# Nanobody mutations at a peptidylprolyl isomerase interface

The target is a eukaryotic peptidylprolyl isomerase.

Target sequence: MQTTGSGIQYQVTKQGDGGAKPPKGTKVKAHYTGWLKGFNDGPAFDSSRTKGRFFEFQAGVGQVIPGWDEMICDMTKGEARNIILPPNMAYGSRGAGGVIPPNATLYFEMELVDF

Starting nanobody (both chains numbered sequentially): QVQLVESGGGLVQPGGSLRLSCAASGSISSMYGMGWYRQAPGKQRELVAHIWFNGYTNYADSVKGRFTISRDNAKNTVYLQMNSLKPEDTAVYYCNERRPRRDSDLLPILNEDSSWGQGTQVTVSS

The predicted pose of the binder on its target:
């Protein structure tokens, strides 16, 4: 795994097209699955794949948690990654609504499907 | 709810500078994220800059290198330092708070806009 200056660990699991990365503000289509304990360790806390539709958002403009914005803007079309977000790049000490505890490290598989 | 009040707008020549301030009625150190948006006549509101609870920032490509967002937790104020202003920066600038979206059926990684200021006009013209 590689580690970014922000403390995100990631590994490319599927190569993208090697072309353009999404410019900030670009609407992207993504898939993801998220876990609290580790990749495929225990139940996912959320997944776009089980919902049967893409997760769509504008990249790099704060519509998603900070670690997601950093990762998605560095990916090319078709690329997939396993990413480990420290709390400081996710929900911090606040957590999220009783499902993401305070100071949680999050594990995601994510895929940039289209943009 | 946090109340946000913008100030510091005005008329400035191209190449000039302005510093916008956004005063919050509550502690900004506990806020997940705060940002500046702008809306020019006939256009949709767009993000200019955002600062997260961890101090990390995001900028629209059109302002990167010219604008700097910052905060002063002791003064409960978020700033937008705008340098090298261009006529296309003319807009009403809004301060806002963003926070993780809450939904009992989802754990969305999406954020939502929860509070907005009234806006301050910035005009860049000779």
């Amino acid at each position: 795994m590689q580690t970014t200056g922000s403390g995100i660990q990631y590994q490319v699991t599927k190569q993208g097209d090697g072309g353009a990365k999404p410019p900030k503000g670009t609407k992207v289509k993504a898939h993801y699955t998220g876990w609290l304990k580790g990749f495929n360790d225990g139940p996912a806390f959320d997944s776009s794949r089980t919902k049967g539709r893409f997760f769509e958002f504008q990249a790099g403009v704060g519509q998603v948690i900070p670690g997601w914005d950093e990762m998605i803007c560095d990916m090319t079309k078709g690329e997939a990654r396993n990413i480990i977000l420290p709390p400081n790049m996710a929900y911090g000490s606040r957590g999220a609504g009783g499902v993401i505890p305070p100071n949680a490290t999050l594990y995601f598989e994510m895929e940039l499907v289209d943009f | 709810q946090v109340q946000l009040v913008e100030s510091g707008g005005g008329l400035v020549q191209p190449g000039g500078s302005l510093r916008l301030s956004c005063a919050a009625s509550g502690s900004i150190s506990s806020m997940y994220g705060m940002g500046w948006y702008r809306q020019a006549p006939g256009k949709q509101r767009e993000l200019v800059a955002h600062i997260w609870f961890n101090g990390y920032t995001n900028y629209a490509d059109s302002v990167k290198g010219r604008f700097t967002i910052s905060r002063d937790n002791a003064k409960n104020t978020v700033y937008l330092q705008m340098n090298s202003l261009k006529p296309e920066d003319t807009a009403v600038y809004y301060c806002n708070e963003r926070r993780p979206r809450r939904d009992s059926d989802l754990l969305p990684i999406l954020n939502e806009d929860s509070s907005w200021g009234q806006g301050t006009q910035v005009t860049v013209s000779s």

Nothing here is measured: all structures and effects on binding are model predictions.

## CDR3 and its neighbouring loops

Step 1 is N111L in the binder's CDR3, where asparagine hydrogen-bonds to the backbone of target G62 and V64 and pairs backbone to backbone with Q63. N111L is expected to improve binding and becomes the reference for subsequent comparison. Leucine keeps only the Q63 pairing of these bonds but lies against Q63 and V64, while binder N58 gains a hydrogen bond to target D69. Nonpolar contact probably outweighs the lost polar bonds.

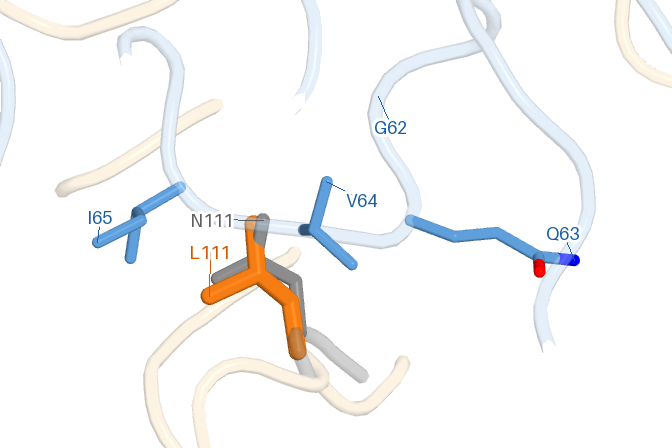
N111L, with the old side chain in gray, the new one in orange and target G62, Q63, V64 and I65 in blue. Here and below, any dashes link polar atoms that lie close in one sampled model; a bond that most other predictions lack is treated as absent in the text.

Step 2, S29I, changes a CDR1 serine that only grazes target R94. Following S29I, the modelled complex is far less stable, and the reference stands. Isoleucine finds no lasting contact, and binder N58 loses its bond to target D69. Local contacts do not explain so large an effect.

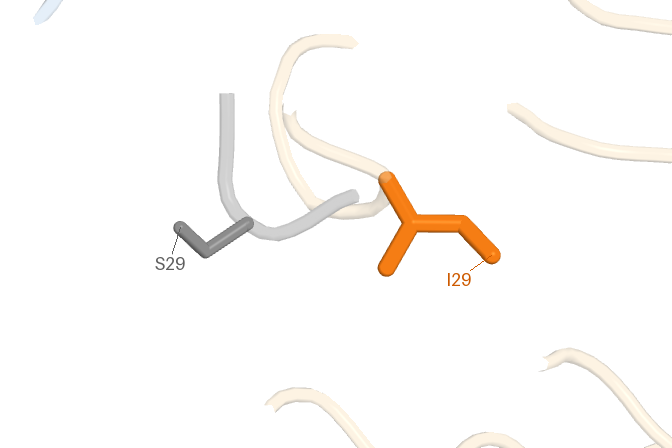
S29I, with the old binder laid onto the new pose and no target residue near enough to draw.

Step 3 combines Y56G and L111Y. Y56 in CDR2 rests on target S6 and M89, and L111 on Q63 and V64. The variant, modelled with the target, is seemingly a weaker binder and is dropped. Glycine has no stable contact, Y111 trades V64 for I65, and binder P108 and I109 lose backbone bonds to target Y91 and I65. Either mutation could be responsible.

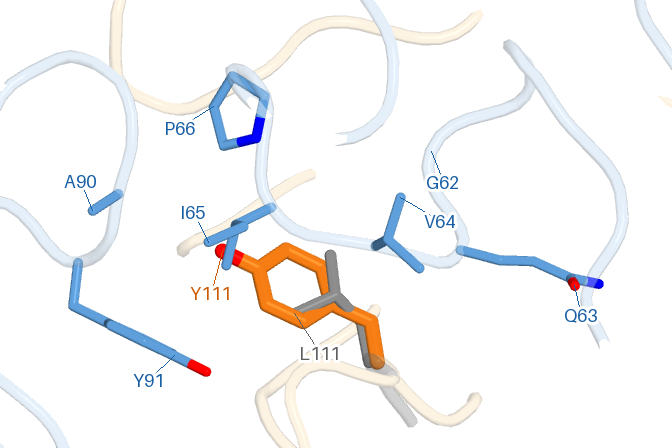
L111Y near target Q63, V64, I65 and Y91.

Step 4, L107R, replaces a CDR3 leucine touching target A96. The predicted affinity is about unchanged, so the reference keeps leucine. Arginine reaches target F55 but sits near the positive K51 and R53, so repulsion may offset the new contact.

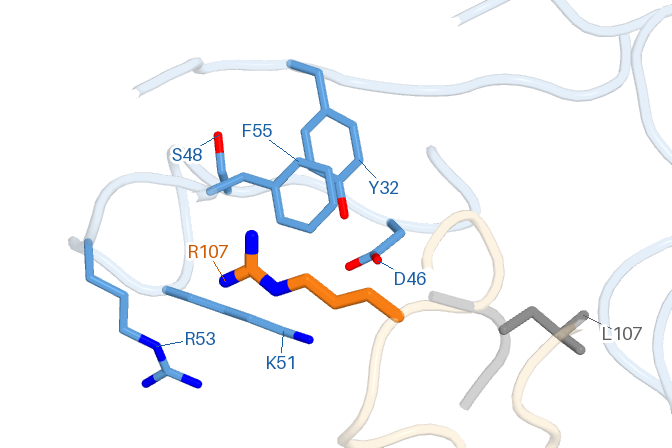
L107R near target K51, R53 and F55, with the old binder laid onto the new pose.

Step 5 makes L111Y alone, again replacing the leucine on target Q63 and V64. With L111Y, the binder is predicted to hold the target far less firmly, and the mutation is discarded. Tyrosine touches target Q63, I65 and Y91, but both it and binder I109 lose V64. The ring may be too bulky to sit as leucine does.

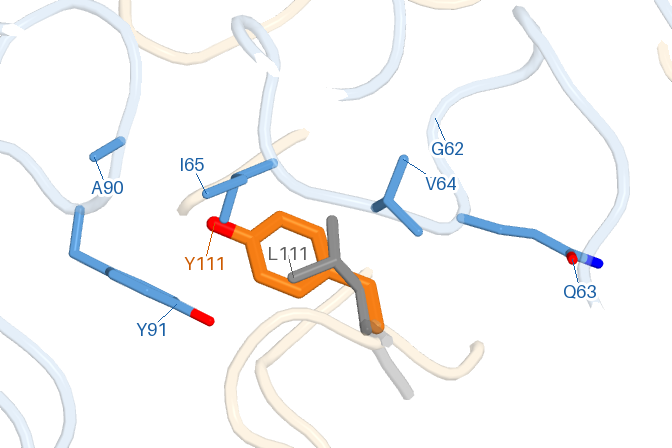
L111Y near target G62, Q63, V64, I65, A90 and Y91.

## The surfaces around target F55 and P66

Step 6, L110Y, alters a CDR3 leucine lying on target F55 and Q63. L110Y is expected to strengthen binding and joins N111L in the reference. Tyrosine keeps both contacts and adds target F57, probably because its ring covers more of this aromatic strand surface. Elsewhere, binder Y32 moves its hydrogen bond from the backbone of target A90 to that of G95.

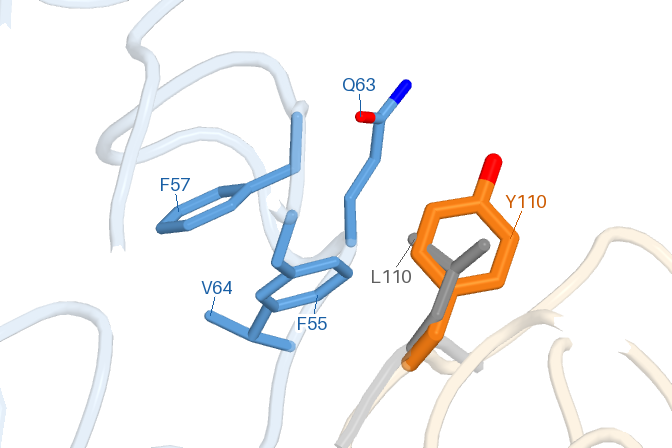
L110Y near target F55, F57, Q63 and V64.

Step 7 pairs F53I with D105P. F53 in CDR2 covers target P66, N88 and A90 to G92, while D105 in CDR3 forms a salt bridge with R53 and a backbone bond to K51. Following these mutations, the predicted complex is far less stable, and neither is kept. The model cannot place the binder reliably. Losing the ring, losing the charge or constraining the loop with proline could each contribute.

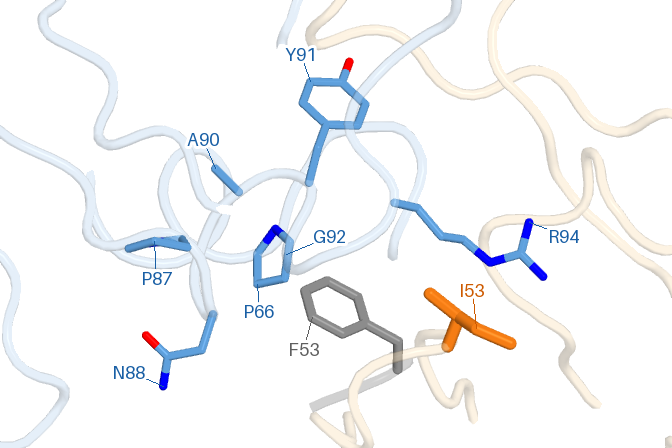
F53I near target P66, N88, A90, Y91 and G92.

Step 8, L111V, shortens the leucine that now touches target Q63, V64 and I65. The modelled variant is seemingly a far weaker binder, so leucine stays. Valine retains the same partners, so its contacts do not explain the loss. Its shorter, β-branched shape may fit less closely, and binder Y32 also gives up target R94 and G95 for A90.

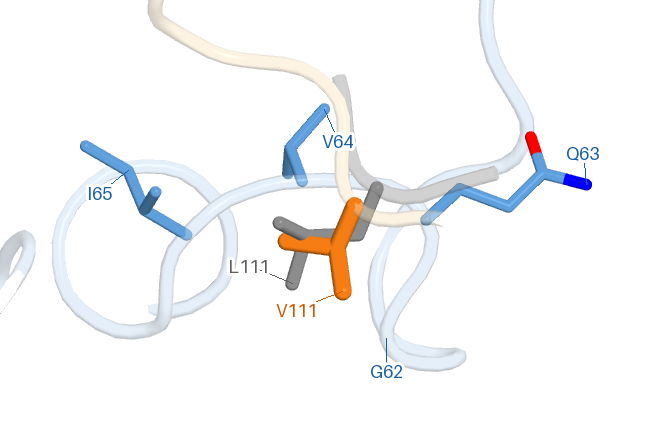
L111V near target G62, Q63, V64 and I65.

Step 9, W52M, replaces a CDR2 tryptophan that contacts target G62, P66 and D69 and hydrogen-bonds to the V64 backbone. The mutation lowers predicted affinity and is set aside. Methionine retains only P66, suggesting that a flexible chain covers this site less well than a flat ring.

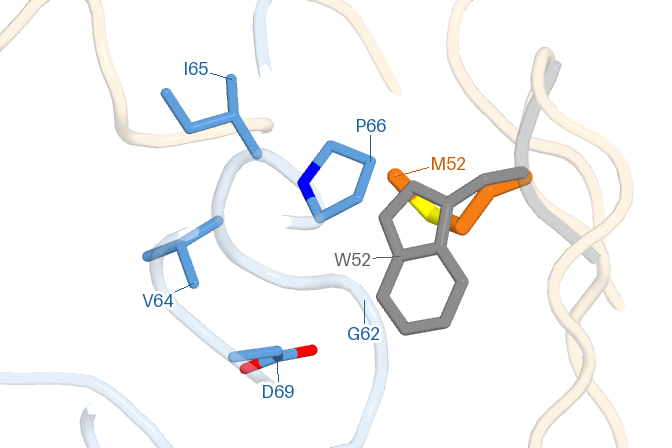
W52M near target G62, V64, I65, P66 and D69.

Step 10 combines Y110F and L111Y, at residues that together span target F55, F57 and Q63 to I65. With both, the binder is predicted to hold the target far less firmly, and the reference is retained. No reliable binding geometry emerges. L111Y is already unfavorable alone, so this step cannot establish whether the Y110 hydroxyl matters.

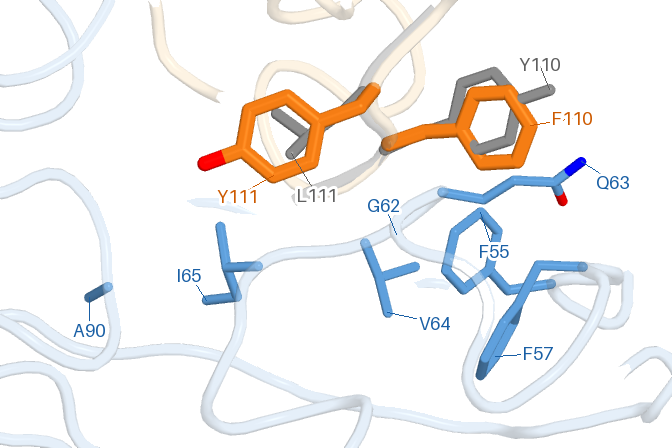
Y110F and L111Y near target F55, F57, Q63, V64 and I65.

## CDR2 and the target helix

Step 11, W52F, returns to the tryptophan over target G62, V64, P66 and D69. W52F is expected to improve binding and enters the reference. Phenylalanine gives up the V64 hydrogen bond but keeps G62, P66 and D69 and adds I65. A compact ring probably seats better where the target's loop meets its helix.

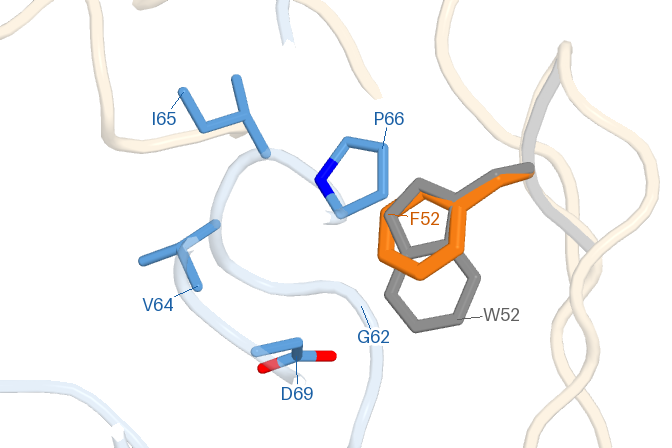
W52F near target G62, V64, I65, P66 and D69.

Step 12 pairs Y56R with L107A. Y56 touches target S6 and M89, and L107 now touches K51 and F55. Following these mutations, the modelled complex is more stable, and both are carried forward. R56 keeps M89 and forms a salt bridge with target E70, while A107 sits against target Y32 and F55. Charge pairing and a closer CDR3 fit are both plausible causes, and neither is isolated.

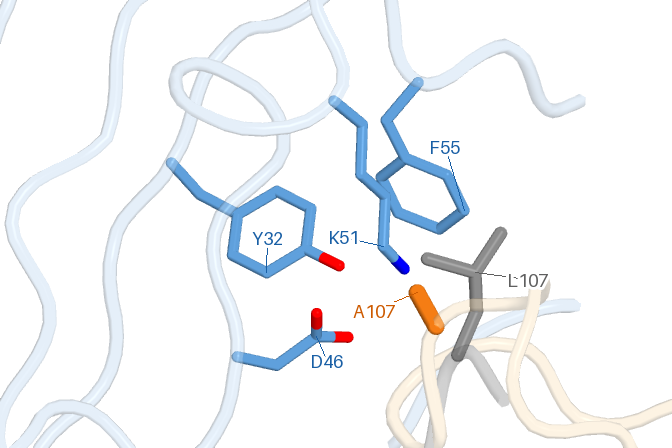
L107A near target Y32, D46, K51 and F55.

Step 13, F52W, restores tryptophan where phenylalanine contacts target G62, I65, P66 and D69. The modelled variant is seemingly a weaker binder, so F52 remains. The V64 hydrogen bond returns and the I65 contact disappears, supporting the inference that ring fit matters more here than that bond.

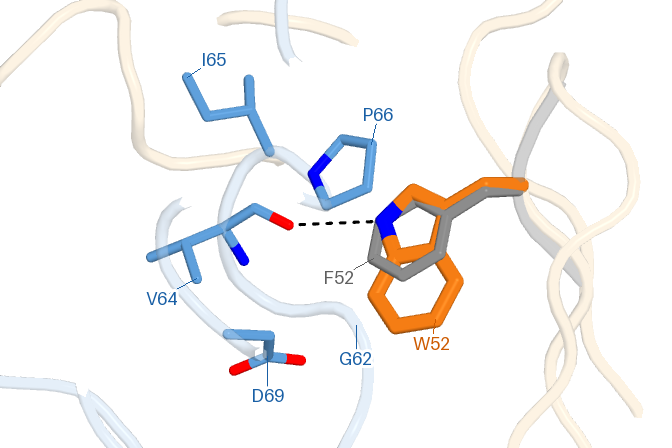
F52W near target G62, V64, I65, P66 and D69.

## Around target G62 and K51

Step 14, L111W, enlarges the side chain lying on target Q63, V64 and I65. It lowers predicted affinity and is not adopted. Tryptophan keeps the backbone pairing with Q63, but its ring lies on I65, P66 and Y91. Like tyrosine, it loses V64, apparently being too large for leucine's niche.

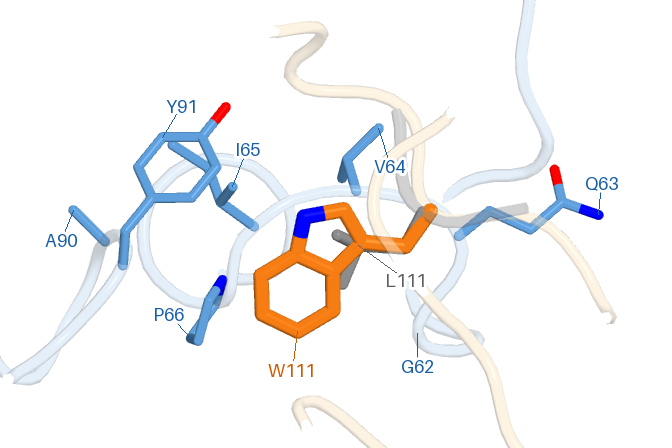
L111W near target Q63, V64, I65, P66 and Y91.

Step 15, L106I, changes a CDR3 leucine that only brushes target D46 and K51. With L106I, the binder is predicted to hold the target about as firmly, and the reference is unchanged. Isoleucine merely skims K51, so this conservative swap probably has little contact to gain or lose.

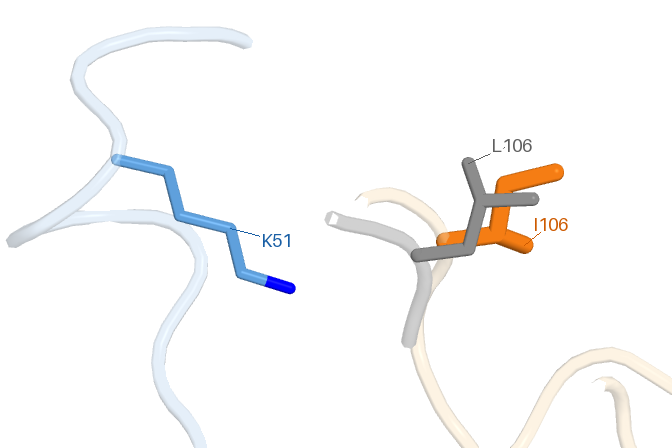
L106I near target K51.

Step 16 combines N58D and S104Q. N58 in CDR2 rests on target G60 and V61 and hydrogen-bonds to the G60 backbone, while S104 in CDR3 hardly reaches K51. The pair is expected to weaken binding and is dropped. D58 gains a salt bridge with target K24 but loses those contacts and approaches the negative D69, while Q104 remains marginal. The aspartate is the likelier cause, although it is not tested alone.

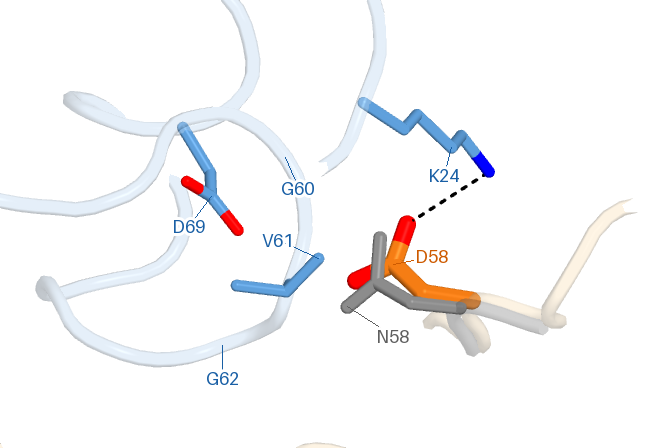
N58D near target K24, G60, V61 and D69.

Step 17, R98S, removes a CDR3 arginine that lies on target G62 and hydrogen-bonds to the V61 and G62 backbone. Following R98S, the predicted complex is far less stable, so arginine stays. Serine scarcely reaches G62, and binder Y32 again loses target R94 and G95. Arginine's length and hydrogen-bond donors probably anchor this target loop.

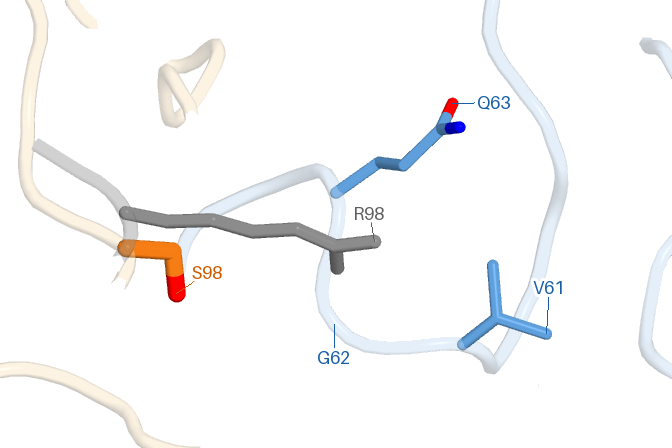
R98S near target V61, G62 and Q63.

Step 18 pairs H50F with R99N. H50 in CDR2 touches target G62, and R99 in CDR3 sits near the like-charged R94. The modelled variant is seemingly a far weaker binder and is discarded. F50 still touches G62 and N99 hydrogen-bonds to R94, but binder N58 loses target V61, and D105 loses its backbone bond to target R53. The locally benign contacts do not explain the result, and neither mutation can be singled out.

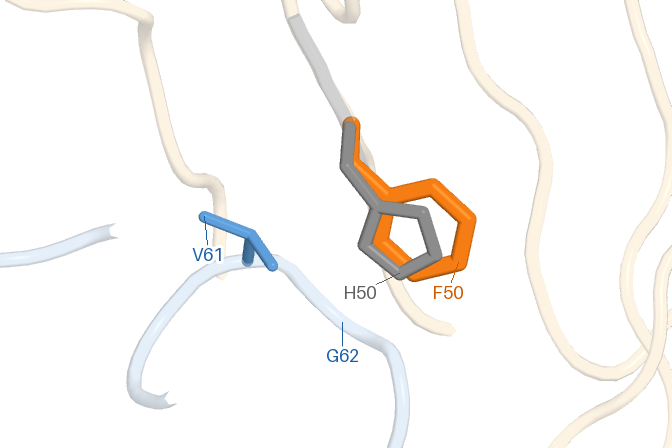
H50F near target V61 and G62.

## What the target wants from a binder

The best design is the reference from step 12, carrying W52F, Y56R, L107A, L110Y and N111L. It is predicted to bind far better than the starting nanobody, with a confidently modelled interface.

Final sequence: QVQLVESGGGLVQPGGSLRLSCAASGSISSMYGMGWYRQAPGKQRELVAHIFFNGRTNYADSVKGRFTISRDNAKNTVYLQMNSLKPEDTAVYYCNERRPRRDSDLAPIYLEDSSWGQGTQVTVSS

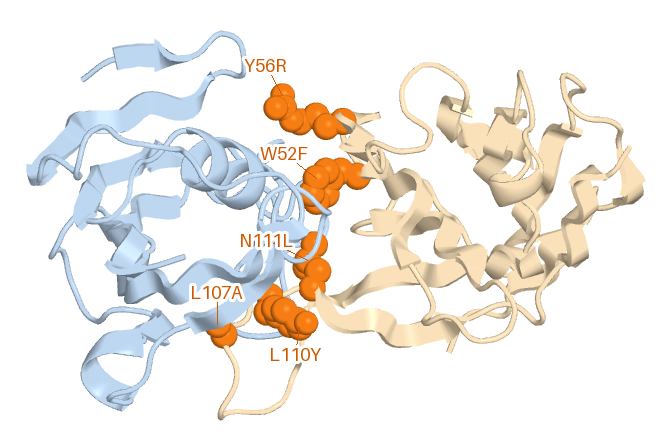
The final complex, with the target in pale blue, the binder in pale orange and the side chains that differ from the start as orange spheres.

The predictions favor a hydrophobic CDR3 segment secured by backbone hydrogen bonds. Binder I109, never varied, sits among target Y32, F55, I65, W68 and F108. Beside it, position 110 favors tyrosine over leucine against target F55 and F57, and position 111 favors leucine against target Q63 to I65. Binder position 52 favors phenylalanine over target I65 and P66, and position 98 favors arginine's reach to the backbone of target V61 and G62. Binder R56, facing target E70, and the small A107 are supported only as a pair.

The predictions argue against valine or large rings at binder position 111, methionine or tryptophan at 52, serine at 98 and isoleucine at 29. Binder H50, F53, N58, R99 and D105 are best retained, though the evidence for each comes only from double mutations. Throughout, a new hydrogen bond or salt bridge is no guarantee of better predicted binding when it comes at the cost of existing close contacts.